# A nanobody against Psychroflexus phosphoribosylpyrophosphate synthetase

The target was phosphoribosylpyrophosphate synthetase from Psychroflexus, possibly a single domain of it: MDTQTLSQKIEELKQKGYLVNYSVKDNRIVNQDEKIELKIDDLIIDDFFRFEGMSNPSDTSILYAINTENGKKGTLVEGYGVNSSISKALAEKIK

The starting nanobody, numbered sequentially rather than by an antibody scheme: QVQLQESGGGLVMTGGSLRLSCAVSGRISNIKIIAWFRQAPGKEREFVSGMSRIRRKTYSADSVKDRFTISRDKTKNTVYLQMNSLKPEDTAVYYCAAINRFVLNVKYWLKSTDYWGQGTQVTVSS

Predicted complex (target, then binder):
């Protein structure tokens, strides 16, 4: 089991070239300056990592290592829940 | 880490049937998508049929969806492509492909494939 924190894993991914900070806005994936938009169906998720809250496992965050058609790699963090746009598109859950 | 072995190819008459097999070994639990692609002489490799654990769905190219069926035998870790009503245009080398990444849109499956088998020849004579 990996003892890394969310922040440590993000830094590891940045060193592997995942430099763009993606987020979800209005069910679209955008970069930090909100100038690049992606449809969720066009994502290539290279990997993902689950981080549970220390005192409450329902405080789970998921970190995605995102690739794109044009090769601009980045990270995206979503909280666990029914409102997560990426989780709704996935049938298989992270262990 | 993943090895794919195709079998079942051969020569068949127009209208005939073949069943291709793809035996999967190695780190099978990481595989999200298994798909069949094919490549005819002088043409680019094209998607035929595949199955996704991400969407829990199977997919087939429009040109084959009424004739080809993909299936899986979990106990043998084997994926099958049942090909019926074969036509000369189905002549190609057929490749099994495995994808470990979460790729939602089928149009990115070719470029996202992590592992390929060596291929099996299917020849449909008239």
């Amino acid at each position: 089991m990996d003892t890394q924190t969310l922040s440590q894993k993000i830094e590891e991914l940045k060193q592997k070239g995942y430099l763009v900070n993606y987020s979800v806005k209005d069910n679209r994936i955008v970069n930090q300056d909100e100038k690049i938009e992606l449809k969720i169906d066009d994502l290539i998720i290279d990997d993902f990592f689950r981080f549970e809250g220390m005192s409450n496992p329902s405080d789970t965050s998921i970190l995605y290592a995102i690739n794109t058609e044009n090769g601009k790699k980045g990270t995206l963090v979503e909280g666990y829940g029914v409102n997560s746009s990426i989780s709704k598109a996935l049938a298989e859950k992270i262990k | 880490q993943v090895q794919l072995q195709e079998s079942g190819g051969g020569l068949v008459m127009t209208g005939g049937s073949l069943r291709l097999s793809c035996a999967v070994s190695g780190r099978i639990s990481n595989i999200k998508i298994i798909a069949w692609f094919r490549q005819a002489p002088g043409k680019e490799r094209e998607f035929v049929s595949g199955m996704s654990r991400i969407r829990r769905k199977t997919y087939s190219a429009d040109s084959v969806k009424d004739r080809f069926t993909i299936s899986r035998d979990k106990t043998k870790n084997t994926v099958y492509l049942q090909m019926n009503s074969l036509k000369p245009e189905d002549t190609a080398v057929y490749y099994c492909a495995a994808i470990n990444r979460f790729v939602l849109n089928v149009k990115y499956w070719l470029k996202s494939t992590d592992y390929w088998g060596q291929g099996t020849q299917v020849t449909v004579s008239s």

Every structure and outcome here was a computed prediction, not a laboratory measurement.

## CDR2 and the CDR3 backbone contacts

The first step was p.Arg55Asp in the binder's CDR2, where the arginine formed a salt bridge with target Asp41. Predicted binding was essentially unchanged, and the starting sequence remained the working design. The aspartate only grazed target Lys93, while binder Leu104 gained contact with Lys93 and binder Phe102 lost target Leu90. Since even a charge reversal was tolerated, the salt bridge probably contributed little.

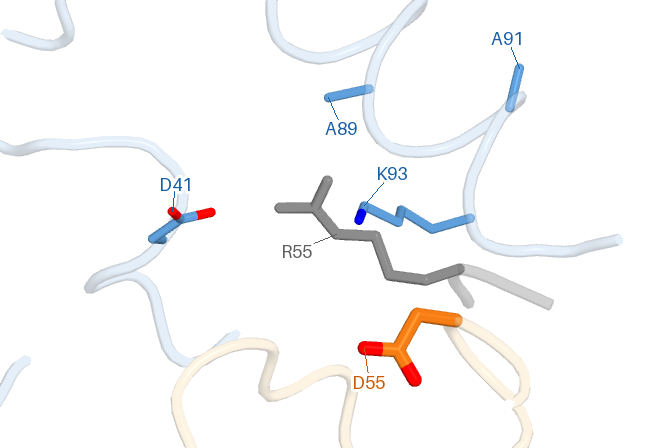
The p.Arg55Asp edit with target Asp41 and Lys93, showing the old side chain in gray, the new in orange and target residues in blue. The close-ups each come from a single predicted structure, whose polar contacts are dashed; the text follows the consensus of the predictions, so the two can differ.

Next came p.Phe102Pro in CDR3. The phenylalanine made a backbone-to-backbone hydrogen bond with Ile45, in a target strand, and lay against Ile45, Phe48 and Leu90. Predicted binding was sharply reduced, and the edit was dropped. The variant could not be placed reliably on the target. Proline removed the aromatic ring and constrained the backbone, and either could have been costly.

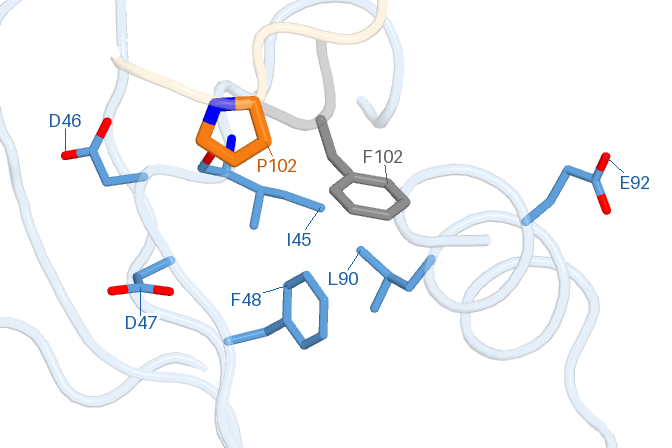
The p.Phe102Pro edit with target Ile45, Phe48 and Leu90.

Step three, p.Lys32Tyr/p.Arg55Tyr, replaced a CDR1 lysine with no lasting target contact and the arginine paired with target Asp41. It greatly reduced predicted binding and was discarded. No dependable complex emerged. Given the first step, losing the salt bridge seemed an insufficient explanation, but neither tyrosine could be singled out.

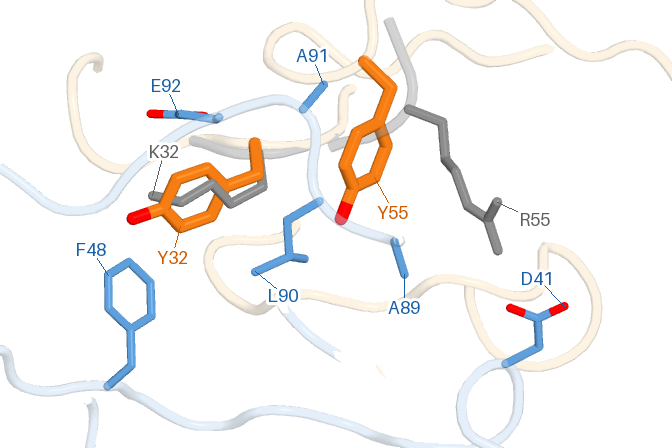
The p.Lys32Tyr/p.Arg55Tyr variant laid onto the earlier pose, with target Asp41, Phe48 and Leu90.

The edit p.Arg56Tyr altered a CDR2 residue that had no consistent target contact. Predicted binding stayed about level, so the working design stood. The tyrosine also made no lasting contact. Binder Arg55 exchanged its Asp41 salt bridge for packing against target Lys95, while binder Ile54 and Arg101 reached target Ile94 and Ile44, respectively. Again the bridge appeared dispensable.

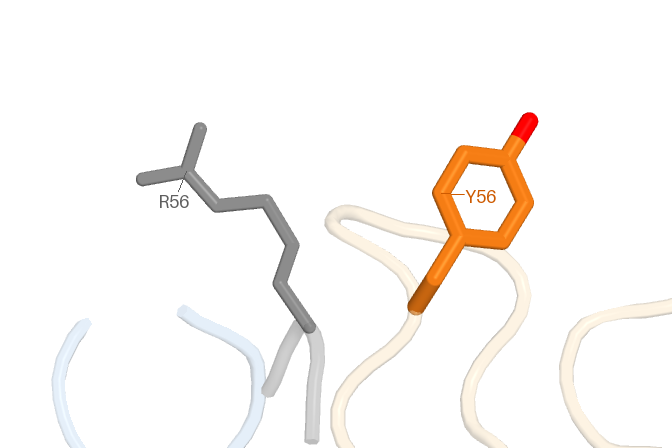
The p.Arg56Tyr edit, with the old binder laid onto the new pose and no target residue near enough to draw.

Step five, p.Phe102Ala, removed the ring that rested on target Ile45, Phe48 and Leu90. The result was a large reduction in predicted binding, and phenylalanine was retained. The binding orientation became uncertain. Alanine can make ordinary backbone hydrogen bonds, so this suggested that the hydrophobic patch needed a substantial side chain over it.

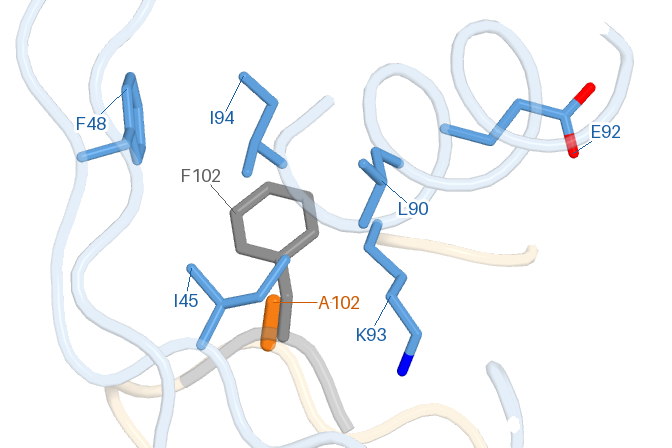
The p.Phe102Ala edit with target Ile45, Phe48 and Leu90.

With p.Asn105Val, CDR3 gave up an asparagine that hydrogen-bonded to target Asp42 and, backbone to backbone, to Asp41. Predicted binding was heavily reduced, and the edit was set aside. No convincing arrangement was found. Valine's side chain cannot donate a hydrogen bond to a carboxylate, and its branching may also have disfavored the loop's shape.

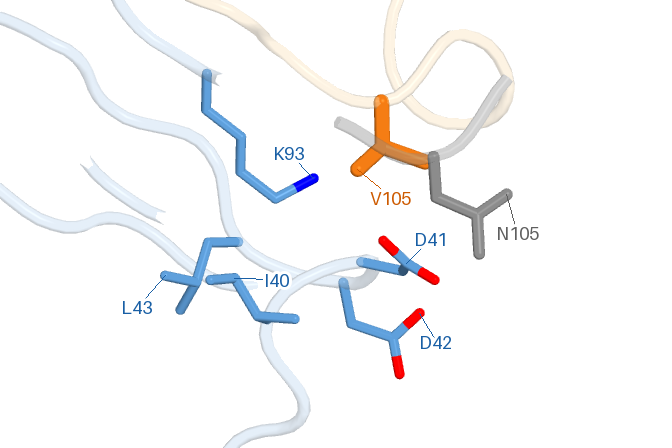
The p.Asn105Val edit with target Asp41 and Asp42.

## CDR3 at the hydrophobic patch

Step seven was p.Phe102Tyr/p.Leu104Phe. Binder Phe102 covered target Ile45, Phe48 and Leu90, and Leu104 touched Ile40 and Asp41. Predicted binding improved, and the variant became the working design. Tyr102 kept the backbone bond to Ile45 and the packing on Phe48, while Phe104 lay against Ile40, Ile45 and Leu90. The larger side chain at 104 plausibly filled the space between these helix and strand residues better, although neither edit was tested alone.

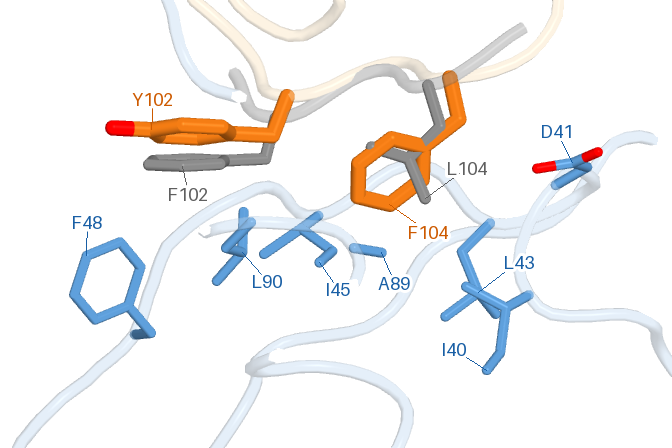
The p.Phe102Tyr/p.Leu104Phe edits with target Ile40, Ile45, Phe48 and Leu90.

The pair p.Arg56His/p.Phe104Tyr changed the non-contacting CDR2 arginine and the ring seated on target Ile40, Ile45 and Leu90. This reduced predicted binding substantially, and neither edit was kept. His56 made no persistent contact. Tyr104 traded the hydrophobic partners for target Asp41 and Lys93, and binder Tyr102 gained a hydrogen bond to the backbone of target Ile94. The added hydroxyl at 104 probably suited the nonpolar site poorly, though an effect of His56 could not be excluded.

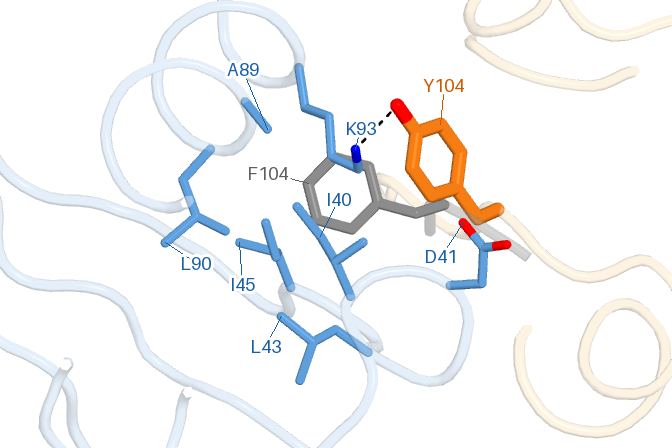
The p.Phe104Tyr edit with target Ile40, Asp41, Ile45, Leu90 and Lys93.

Between the binder's aromatic residues, p.Val103Leu lengthened a side chain that rested on target Ile44. Predicted binding was markedly reduced, so valine stayed. Leucine still touched Ile44, and the contacts did not explain the loss. Valine's compact shape and preference for an extended backbone may have mattered.

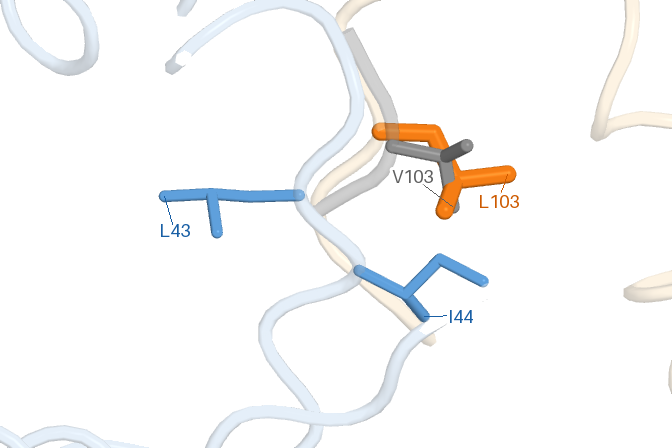
The p.Val103Leu edit with target Leu43 and Ile44.

## CDR1, CDR2 and the polar flank

Step ten, p.Ile34Val, shortened a CDR1 residue that had no regular contact with the target. Predicted binding improved, and Val34 entered the working design. The valine made no such contact either, so any explanation, such as altered packing within the nanobody, remained conjecture.

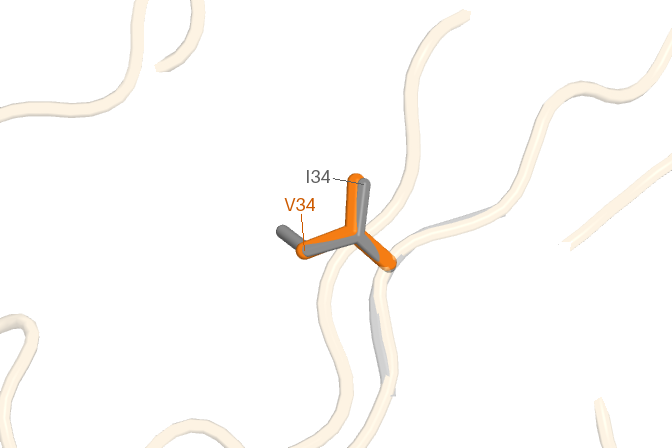
The p.Ile34Val edit, with the old binder laid onto the new pose and no target residue within drawing range.

The edits p.Arg101Asn/p.Tyr108Asn both fell in CDR3. Arg101 lay against target Ile44 and Asp46 and formed a salt bridge with the latter, while Tyr108 packed against and hydrogen-bonded to target Asp42 and Glu69. A steep reduction in predicted binding followed, and the pair was rejected. The variant had no well-defined placement. Short, neutral asparagines probably lacked the reach to engage these acidic residues, but the loss could not be divided between the edits.

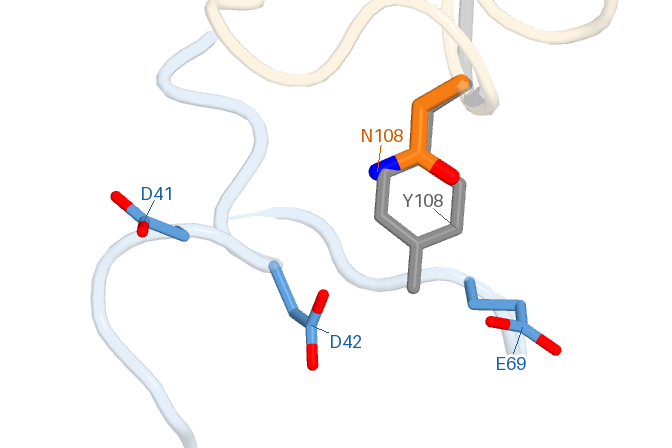
The p.Tyr108Asn edit laid onto the earlier pose, with target Asp41, Asp42 and Glu69.

Step twelve was p.Arg55Ser. In the working design, this arginine now sat near the similarly charged target Lys93. Predicted binding improved, and the serine was carried forward. Ser55 had no sustained target contact, while binder Phe104 regained packing on target Leu90, which had lapsed since step seven. Relief of charge repulsion was a plausible cause. Aspartate had brought no gain here, but in a design where the arginine still had a salt bridge to lose.

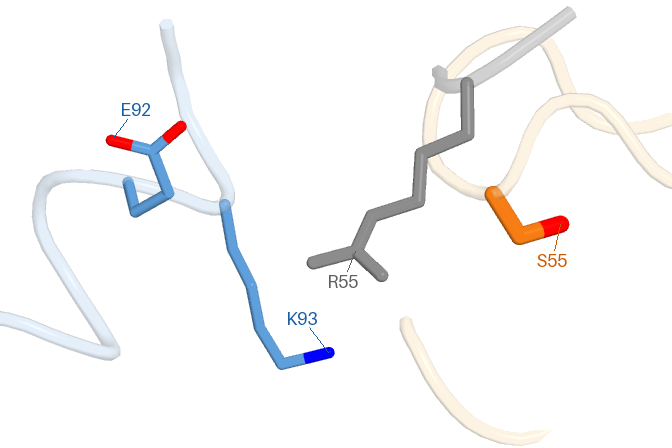
The p.Arg55Ser edit with target Glu92 and Lys93.

Farther along CDR3, p.Ser112Asn/p.Thr113Val replaced a serine that brushed target Ile44 and a threonine with no steady contact. Predicted binding was little changed, and the edits were not adopted. Asn112 packed against Ile44 and hydrogen-bonded to target Glu69, but binder Tyr108 lost its own bond to Glu69. Val113 stayed out of contact. One hydrogen bond had apparently just replaced another.

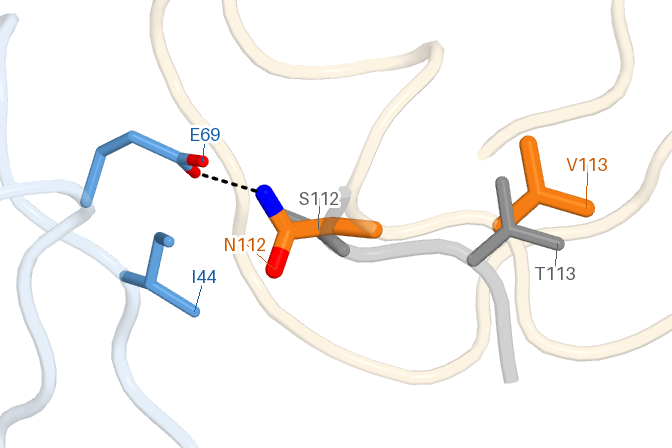
The p.Ser112Asn/p.Thr113Val edits with target Ile44 and Glu69.

## The surface around target Lys93

The CDR2 edit p.Ile54Trp enlarged a residue that only skimmed target Lys93. It reduced predicted binding, and isoleucine was kept. Tryptophan did pack against Lys93, but binder Arg101 lost its salt bridge to target Asp46, and Tyr108 its hydrogen bond to Glu69. The bulky ring may have shifted the nanobody, gaining a peripheral contact at the expense of more useful ones.

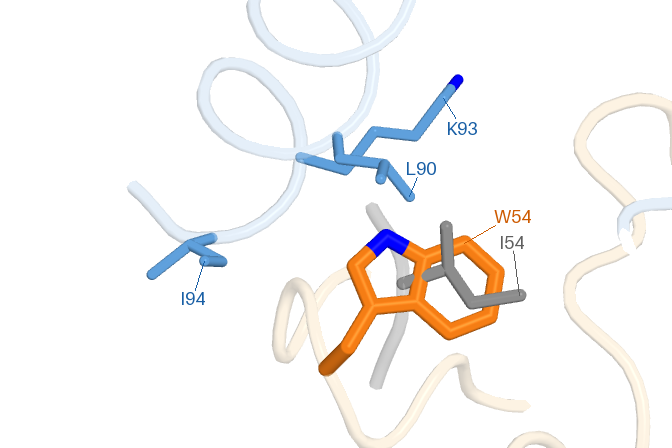
The p.Ile54Trp edit with target Leu90, Lys93 and Ile94, the old binder laid onto the new pose.

Step fifteen was p.Tyr102Arg/p.Ser112Gly. The tyrosine held the backbone bond to target Ile45 and covered Phe48 and Ile94, while the serine lightly touched Ile44. Predicted binding was strongly reduced, leaving the working design as it was. Arg102 preserved the tyrosine's contacts and added hydrogen bonds to the backbone of target Lys93 and Lys95, and Gly112 lost touch with the target. Binder Asn105 gained packing on target Asp41, but Phe104 lost Ile40, Asp41 and Leu43. That loosening probably outweighed the new bonds, and either the charged arginine or the flexible glycine could have caused it.

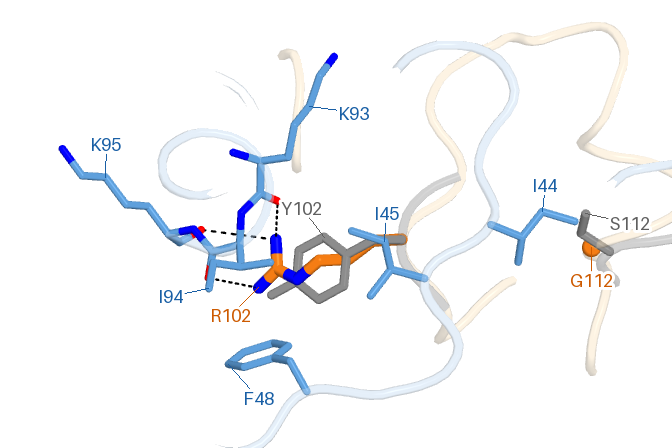
The p.Tyr102Arg/p.Ser112Gly edits with target Ile44, Ile45, Phe48, Lys93, Ile94 and Lys95.

In p.Phe104Ile/p.Lys107Asp, CDR3 lost a ring surrounded by target Ile40, Asp41, Leu43, Ile45, Leu90 and Lys93, along with a lysine that just reached Asp42. Predicted binding was severely reduced, and both edits were abandoned. No trustworthy complex was obtained. Isoleucine may have underfilled the site, aspartate may have been repelled by Asp42, or both.

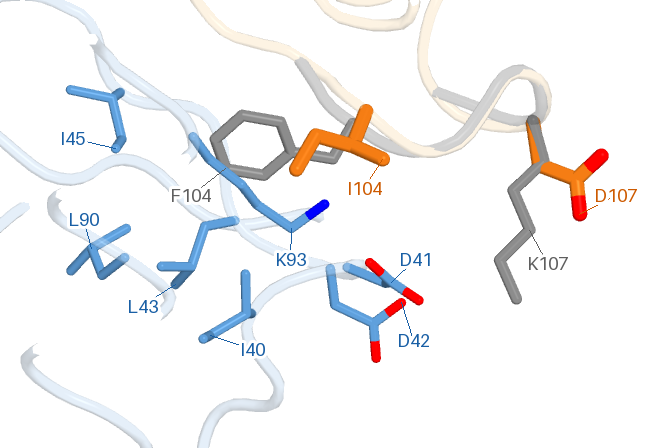
The p.Phe104Ile/p.Lys107Asp variant laid onto the earlier pose, with target Ile40, Asp42, Leu43, Ile45 and Leu90.

## The interface as a whole

The best design came from step twelve and carried p.Ile34Val/p.Arg55Ser/p.Phe102Tyr/p.Leu104Phe. Its predicted binding was greatly improved over the start, although the modelled interface was only moderately confident.

Its sequence was: QVQLQESGGGLVMTGGSLRLSCAVSGRISNIKIVAWFRQAPGKEREFVSGMSRISRKTYSADSVKDRFTISRDKTKNTVYLQMNSLKPEDTAVYYCAAINRYVFNVKYWLKSTDYWGQGTQVTVSS

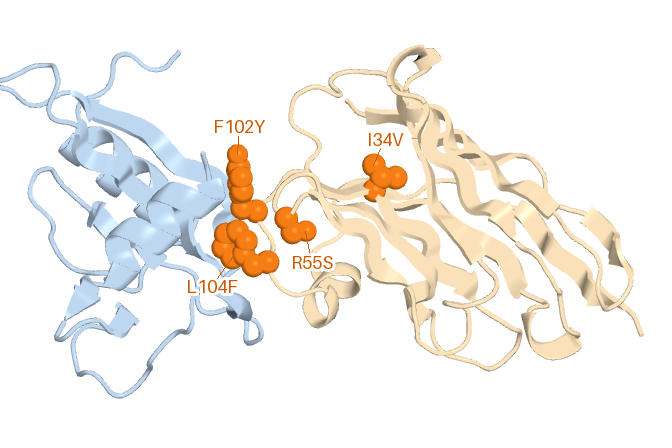
The whole final complex, with the target in pale blue, the binder in pale orange and side chains differing from the start as orange spheres.

The predictions favored a binder whose CDR3 carried the interface. They favored an aromatic residue at binder position 102, covering target Phe48 and Ile94 with its backbone bonded to Ile45, then a compact valine at 103 against Ile44. At 104, phenylalanine best suited the site lined by target Ile40, Leu43, Ile45 and Leu90. On the acidic flanks, the favored arrangement paired binder Arg101 with target Asp46, and Tyr108 with Asp42 and Glu69. Asparagine was preferred to valine at 105, though it was not among the final design's main contacts.

Outside CDR3, the predictions favored smaller side chains, valine at 34 and serine at 55, and disfavored tryptophan at 54. They argued against proline or alanine at 102 and leucine at 103. With less certainty, because the edits came in pairs, they also argued against arginine at 102, tyrosine or isoleucine at 104, and an acidic residue at 107. Added contacts brought no predicted gain when they displaced those CDR3 already made.